User: What surface does my 65-residue minibinder cover on citrate lyase holo-[acyl-carrier protein] synthase from Propionibacterium acidifaciens?

Target: MGRQPGAGVLVVGRRVPHGALPSPIIDSFCLRVVRAMRCRLDGEYGAVHRVCGTYILQFSPGPLETKRMAVRLEQDLWYGFLVDVDVYDGVIPVTRHSLGLPPRSCYVCGSPSKECVVKSRHSRPRTIVKIWISLIGRAILHRARPNGKMRGENSSES

Starting binder: MSEYVEVRMRTKDGETPTFRERAPLPVFPTYAYALFRKLGVVGVEFREASAEVRRVFEEALRELQ

Co-folded model of the target and the binder:
């Protein structure tokens, strides 16, 4: 077990089967999440690297607080259920359990997501249909929200 | 000092496109570990990498096996 560089690492990736959404759509969601995390980190982050549809960056704030921000974004953004925001303290993952939170629910059936992933519990067609139904429903509800913004993304600065 | 890597990764779902990255050497261990874990990498094939970057990537892969 070697020493690790002393930096937190944020990994933003897609939470969909390959090909379940057009790549530009899911990549746009991931990029929006990256930008929202950068705003919350308030300049305390390194360069962003994109590899195979996954975004990686270093950050300086504490890993637990960063994970808290990540969980909030995954929950609050209308497309957030399709995006994973992973936080590492060195090479040690910071999890929802580290925050005292329940594991993430599967967006197809509502069971703990790990149980569904381990055995490919859901067929590809069923997953695709559920993704689109959920995405459309969430988009409609997001546009109807009265809190002054029509979208949840954090792109107010130019 | 920045280091360059050009590598293809093998995952349980197939082979990735070639990954090309330039980053300061100290960030490569964390990037390799996080990336390999995220993508489920089980093997790497280097097209170009310094000996130090190769060692870092192979160490990360070993720790995830």
């Amino acid at each position: 077990m070697g020493r690790q560089p002393g930096a937190g690492v944020l990994v933003v990736g897609r939470r969909v089967p390959h090909g379940a959404l057009p790549s530009p759509i899911i990549d746009s969601f991931c990029l929006r999440v990256v930008r929202a995390m950068r705003c919350r980190l308030d300049g305390e982050y390194g360069a962003v690297h994109r590899v195979c549809g996954t975004y990686i960056l270093q950050f300086s704030p504490g890993p637990l607080e960063t994970k808290r921000m990540a969980v909030r974004l995954e929950q609050d953004l209308w497309y957030g259920f399709l995006v994973d925001v992973d936080v590492y303290d060195g090479v040690i993952p910071v999890t929802r359990h580290s925050l005292g939170l329940p594991p993430r629910s599967c967006y197809v059936c509502g069971s703990p997501s790990k149980e569904c992933v381990v055995k490919s519990r859901h067929s590809r067609p069923r997953t695709i249909v559920k993704i689109w139904i959920s995405l459309i429903g969430r988009a409609i509800l997001h546009r109807a929200r009265p809190n002054g913004k029509m979208r949840g993304e954090n792109s107010s600065e130019s | 000092m920045s280091e360059y890597v050009e590598v293809r990764m093998r995952t349980k779902d197939g082979e990735t496109p070639t990954f090309r990255e330039r980053a300061p050497l100290p960030v490569f261990p964390t990037y390799a570990y996080a990336l390999f874990r995220k993508l489920g990498v089980v093997g790497v094939e280097f097209r170009e990498a310094s000996a130090e970057v190769r060692r870092v990537f192979e160490e990360a892969l070993r720790e995830l096996q």

Model: It covers a group of target strands and their adjoining loops, including nonpolar V9, V11, V51 and I56, the rings of H49 and Y88, and acidic D84 and D86. The binder meets them with its first helix and second strand. Every structure and binding outcome here is computed rather than measured. Each design is compared with the working design, the best so far, beginning with your sequence.

User: Is binding preserved, improved, or reduced following the replacement R37Y?

Model: Reduced, the prediction says. Binder R37, on the first helix, hydrogen-bonds to target Y88. A rigid tyrosine may be unable to reproduce that bond, though the variant has no reliable pose to confirm this.

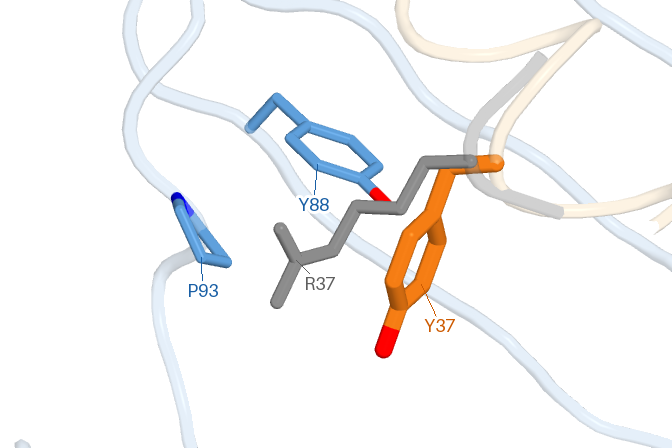
R37Y is shown near target Y88 and P93, with the old side chain gray, the new one orange and target residues blue. Each close-up shows one of several predicted models, with close polar atoms joined by dashes; the text counts only contacts that most of the models share.

User: Assume L35T is introduced. Is binding predicted to drop?

Model: Yes, it is predicted to drop. L35, on the same binder helix, rests against target V51 and I56. The new contacts are uncertain, but shorter, more polar threonine probably covers this nonpolar patch less well.

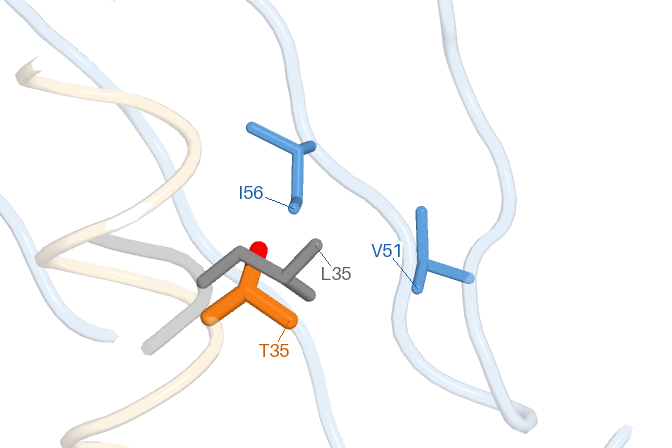
L35T is shown with target V51 and I56.

User: Is the Y31T design predicted to bind more strongly?

Model: No, it appears comparable, and is not carried forward. The binder's helical Y31 hydrogen-bonds to target H49 and lies against H49 and I56. The threonine variant cannot be placed with confidence, so contacts don't explain why losing the ring makes little difference.

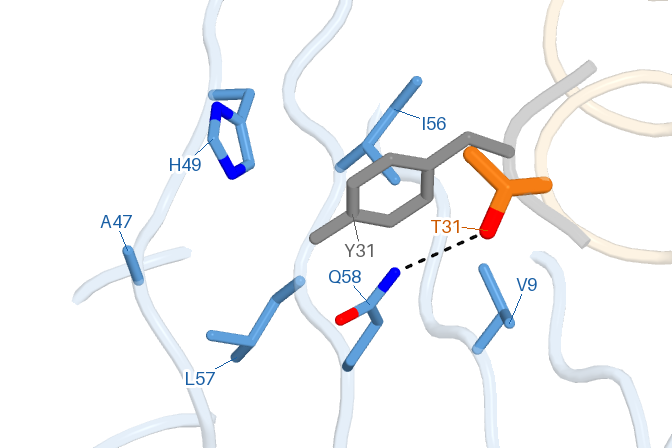
Y31T is shown among target residues including H49, I56 and Q58.

User: Say what K38F does to the interaction.

Model: It loosens the predicted interaction. From the binder helix, K38 touches target V11 and forms salt bridges with D84 and D86. Phenylalanine has no charge to pair with those acids, a likely cost, although its placement is unresolved.

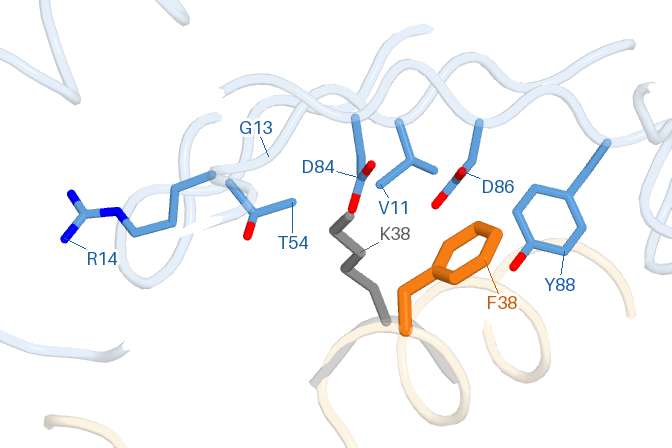
K38F is laid onto the earlier design's pose, near target V11, D84 and D86.

User: Is it true, as my colleague thinks, that P17G binds more poorly than the working design?

Model: No, it is predicted to bind far more strongly, and becomes the working design. Binder P17, in the second strand, only grazes target C52, and glycine only grazes V51 and C52. The larger changes lie elsewhere: binder R20 gains a backbone hydrogen bond to target H49, binder F19 meets that histidine, and binder L39 reaches target V51, while binder T16 leaves target C52. Proline restricts the backbone and lacks an amide hydrogen, so removing it may let the strand settle against the target.

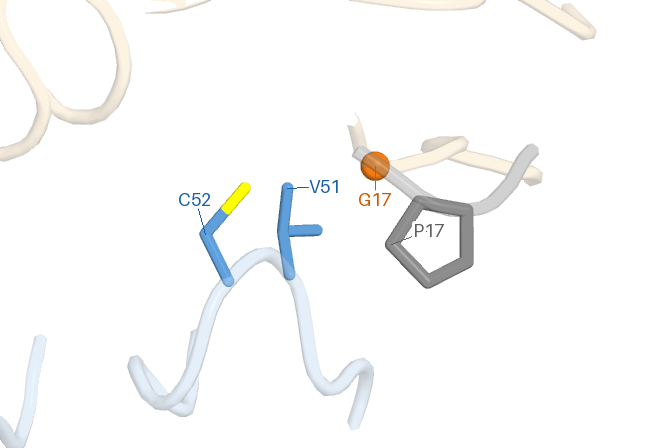
P17G is shown by target V51 and C52, with the old binder laid onto the new pose.

User: I'm tempted to drop T30Y from the panel. Would that mean missing a better binder?

Model: No, drop it; predicted binding declines sharply. T30, on the binder helix, fits against target V9 and G90 and hydrogen-bonds to the G90 backbone. Tyrosine touches target Q4, A7, G90 and V91, but gives up V9 and the hydrogen bond. Its ring may be too bulky for the original niche.

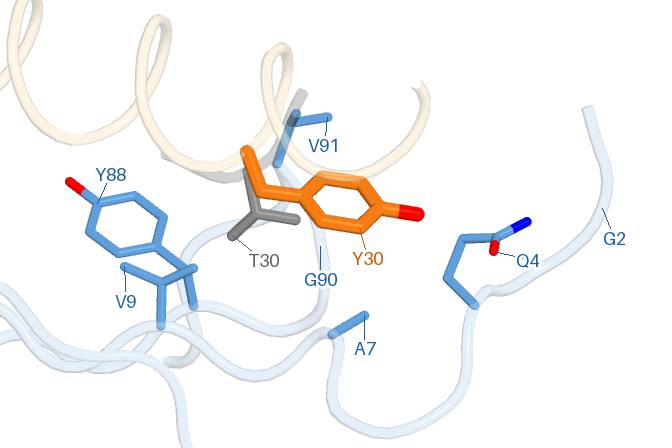
T30Y is shown with target Q4, A7, V9, G90 and V91.

User: Does E15R preserve, improve, or reduce binding?

Model: It greatly reduces predicted binding. E15, on the binder's second strand, only brushes target H18 and C52, and no dependable arrangement emerges with arginine. The charge reversal may matter, but such light contacts don't explain so large a loss.

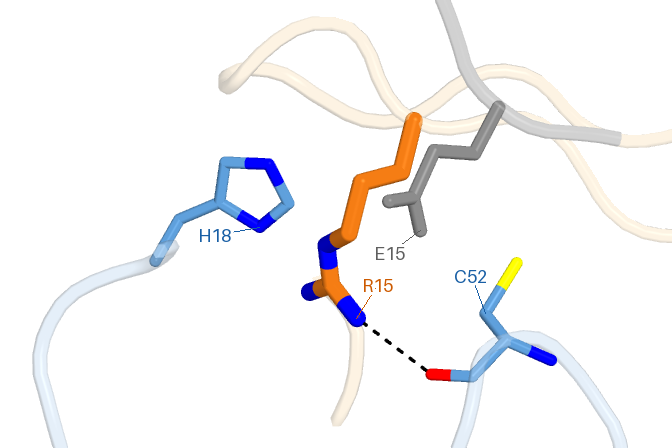
E15R is shown beside target H18 and C52.

User: Suppose S2R is introduced. Is binding predicted to drop?

Model: No, it is predicted to rise substantially, so S2R joins P17G in the working design. Neither serine nor arginine at this binder loop position makes lasting contact with the target. Elsewhere, binder R37 stops resting on target Y88. The contacts leave this gain unexplained.

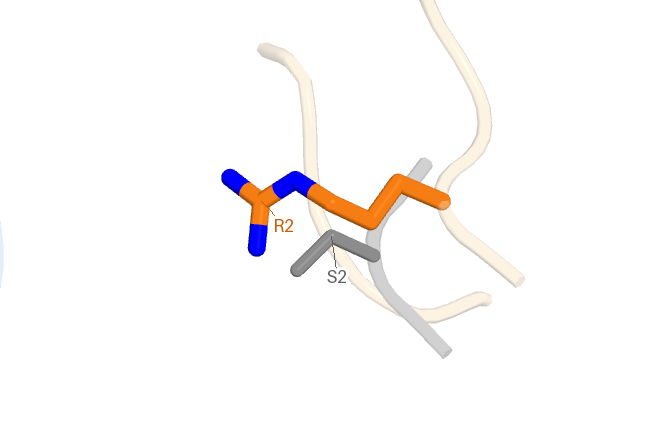
S2R is shown with no target residue close enough to be drawn.

User: Is the G17K design predicted to bind more strongly?

Model: No, it appears to bind far more weakly. Where the binder's glycine skims target V51 and C52, lysine settles against C52, and binder E15 loses its contact with target H18. Since glycine outperforms both proline and lysine, this strand position may need backbone freedom or simply no side chain.

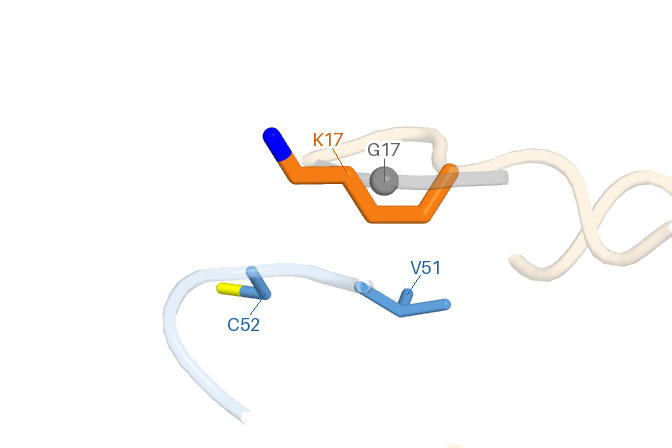
G17K is shown next to target V51 and C52.

User: Say what T30M does to the interaction.

Model: It tightens the modelled interaction, and the working design becomes S2R+P17G+T30M. Binder T30 contacts target V9, Y88 and G90. Methionine keeps V9 and G90 and adds target G8, giving up Y88 and the hydrogen bond to the G90 backbone. Binder Y31 and R37 gain packing against target H49 and Y88 respectively, while binder V27 leaves target Q58. A flexible nonpolar chain may fit where tyrosine's ring does not, making up for the lost bond.

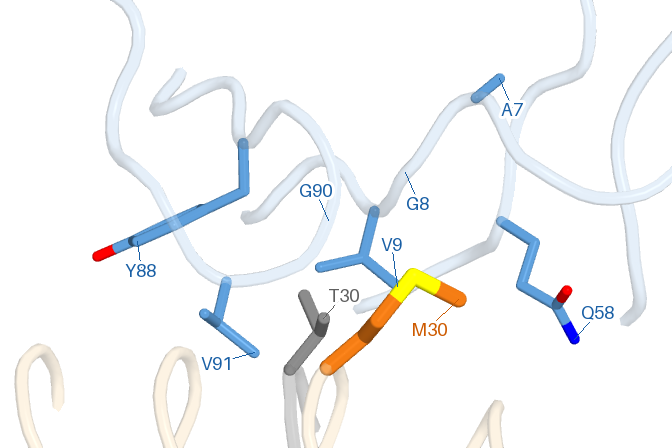
T30M is shown with target G8, V9, Y88 and G90.

User: My colleague thinks R37F binds more poorly than the working design. Is that true?

Model: Yes, predicted binding is much poorer. Binder R37 lies against target Y88, which phenylalanine scarcely reaches. Binder Y31 also loses a hydrogen bond to target Q58, although binder M30 picks up target A7. Together with R37Y, this suggests that a long, flexible, charged side chain suits this helix position better than an aromatic one.

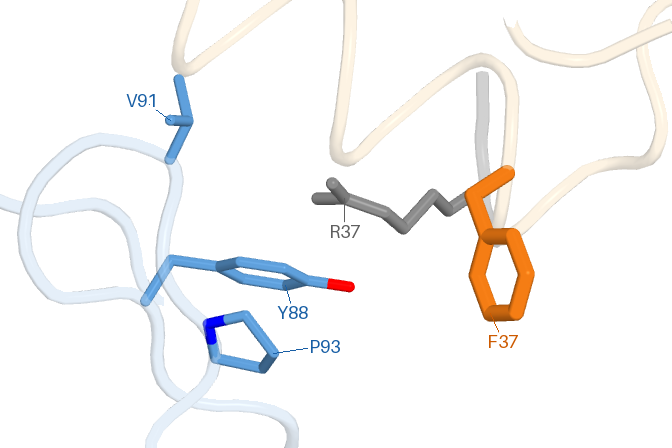
R37F is shown near target Y88, V91 and P93.

User: If I drop E48S from the panel, do I miss a better binder?

Model: No, it is expected to bind about the same, so the working design keeps E48. This position is on the binder's third strand, where neither glutamate nor serine steadily engages the target.

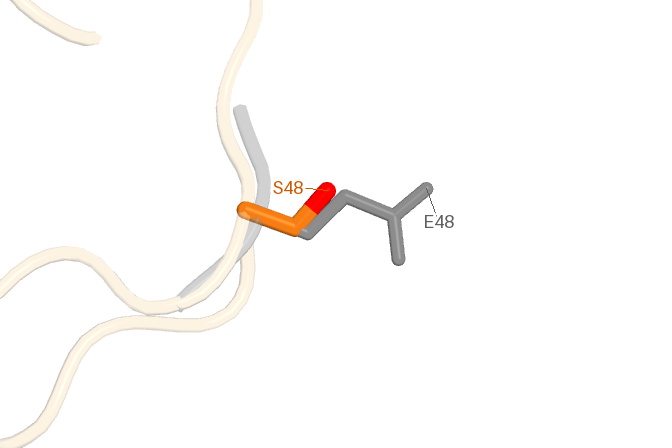
E48S is shown without target residues, as none is near enough to draw.

User: Is binding preserved, improved, or reduced following F19W?

Model: Greatly reduced, by prediction. On the binder's second strand, either ring lies against target H49 and V51. With tryptophan, however, binder R20 loses its backbone hydrogen bond to target H49. Binder D13 also leaves target H18 as binder E15 hydrogen-bonds to it, and binder M30 shifts from target G8 to A7. The larger ring may nudge the strand out of position.

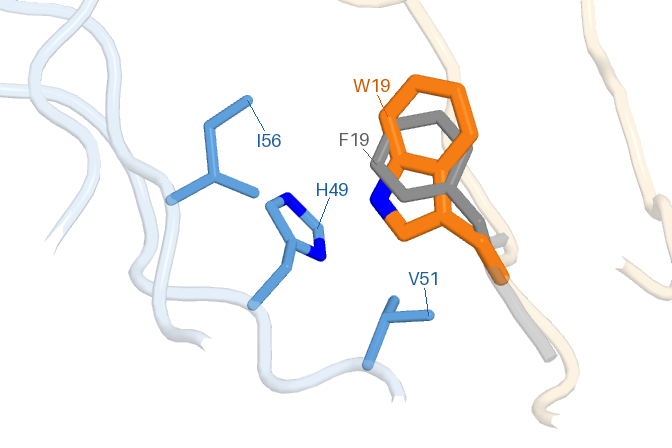
F19W is shown with target H49, V51 and I56.

User: Assume the replacement is E21D. Is binding predicted to drop?

Model: No, it is predicted to stay level, and E21 stays. Either acid on the binder's second strand touches target H49. Binder V27 regains target Q58, while binder L35 and R37 lose target V51 and Y88 respectively. These changes may roughly cancel.

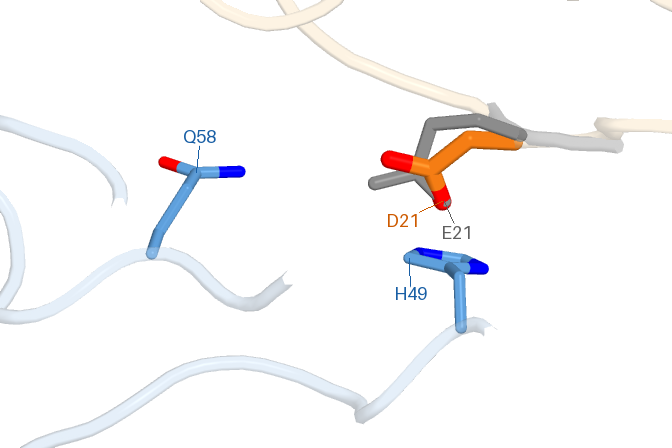
E21D is shown beside target H49 and Q58.

User: Is the L35N design predicted to bind more strongly?

Model: No, it appears to bind much more weakly. The binder's helical L35 covers target V51 and I56, whereas the asparagine variant has no trustworthy placement. As with threonine, a smaller polar side chain seems a poor partner for these hydrocarbon groups.

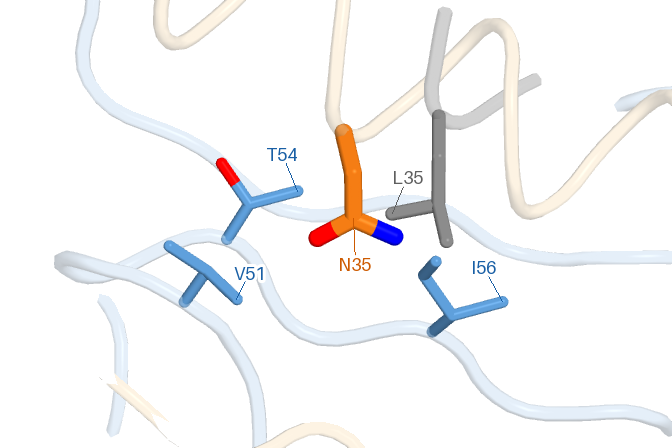
L35N is shown near target V51, T54 and I56.

User: Say what K38N does to the interaction.

Model: It loosens the computed interaction. Binder K38 runs along target V11 and G13, hydrogen-bonds to the target's R14 backbone and pairs with its D84. Of these, asparagine keeps only V11, adding a hydrogen bond to target Y88. Binder Y31 also loses target Q58, and binder A34 loses target Y88. With phenylalanine faring worse too, lysine's charge and reach probably matter.

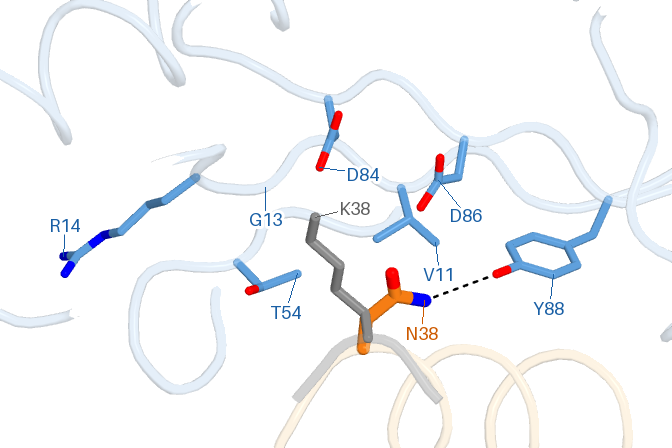
K38N is shown with target V11, G13, R14, D84 and Y88.

User: Does L39W bind more poorly than the working design, as my colleague thinks?

Model: Yes, far more poorly in the prediction. L39, on the binder helix, nestles against target V51, C52 and T54. Tryptophan may be too large for that space, though its pose is too uncertain to tell.

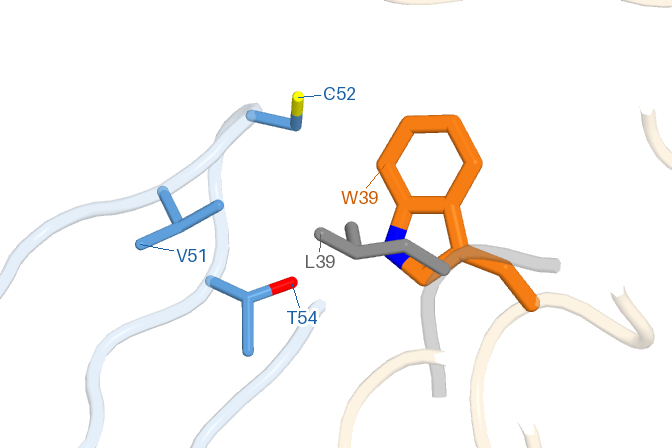
L39W is shown by target V51, C52 and T54.

User: Which design is best overall?

Model: S2R+P17G+T30M, which has a confidently modelled interface and is predicted to bind far better than the start.

Its sequence: MREYVEVRMRTKDGETGTFRERAPLPVFPMYAYALFRKLGVVGVEFREASAEVRRVFEEALRELQ

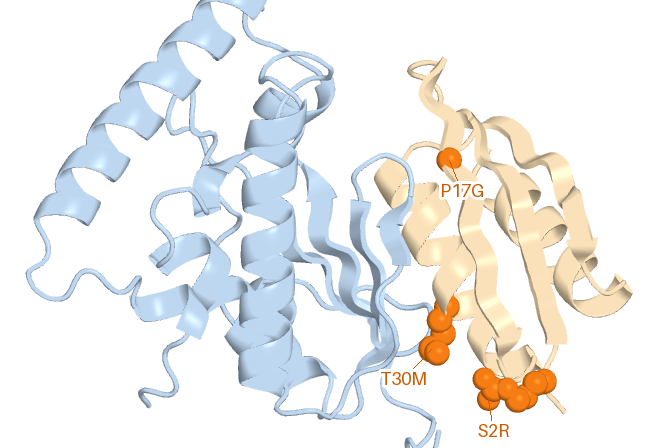
The whole final complex is shown with the target pale blue, the binder pale orange and the side chains changed by S2R+P17G+T30M as orange spheres.

User: What does this target want from a binder?

Model: The predictions favor a helix that lays medium-sized nonpolar side chains on the target's strands: binder M30 at target V9, binder L35 at target V51 and I56, and binder L39 at target V51, C52 and T54. They also favor long, positive side chains, with binder K38 near target D84 and binder R37 against target Y88. Binder Y31 contacts target H49, I56 and Q58, though the need for its ring is unproven.

On the binder's second strand, they favor glycine at 17 and phenylalanine at 19, which accompany a backbone hydrogen bond to target H49, and they accept either acid at 21. Arginine at binder position 2 is favored for unclear reasons.

In the binder, the predictions argue against aromatic rings at 30, 37 and 38, tryptophan at 19 or 39, small polar residues at 35, losing the charge at 38, proline or lysine at 17, and arginine at 15.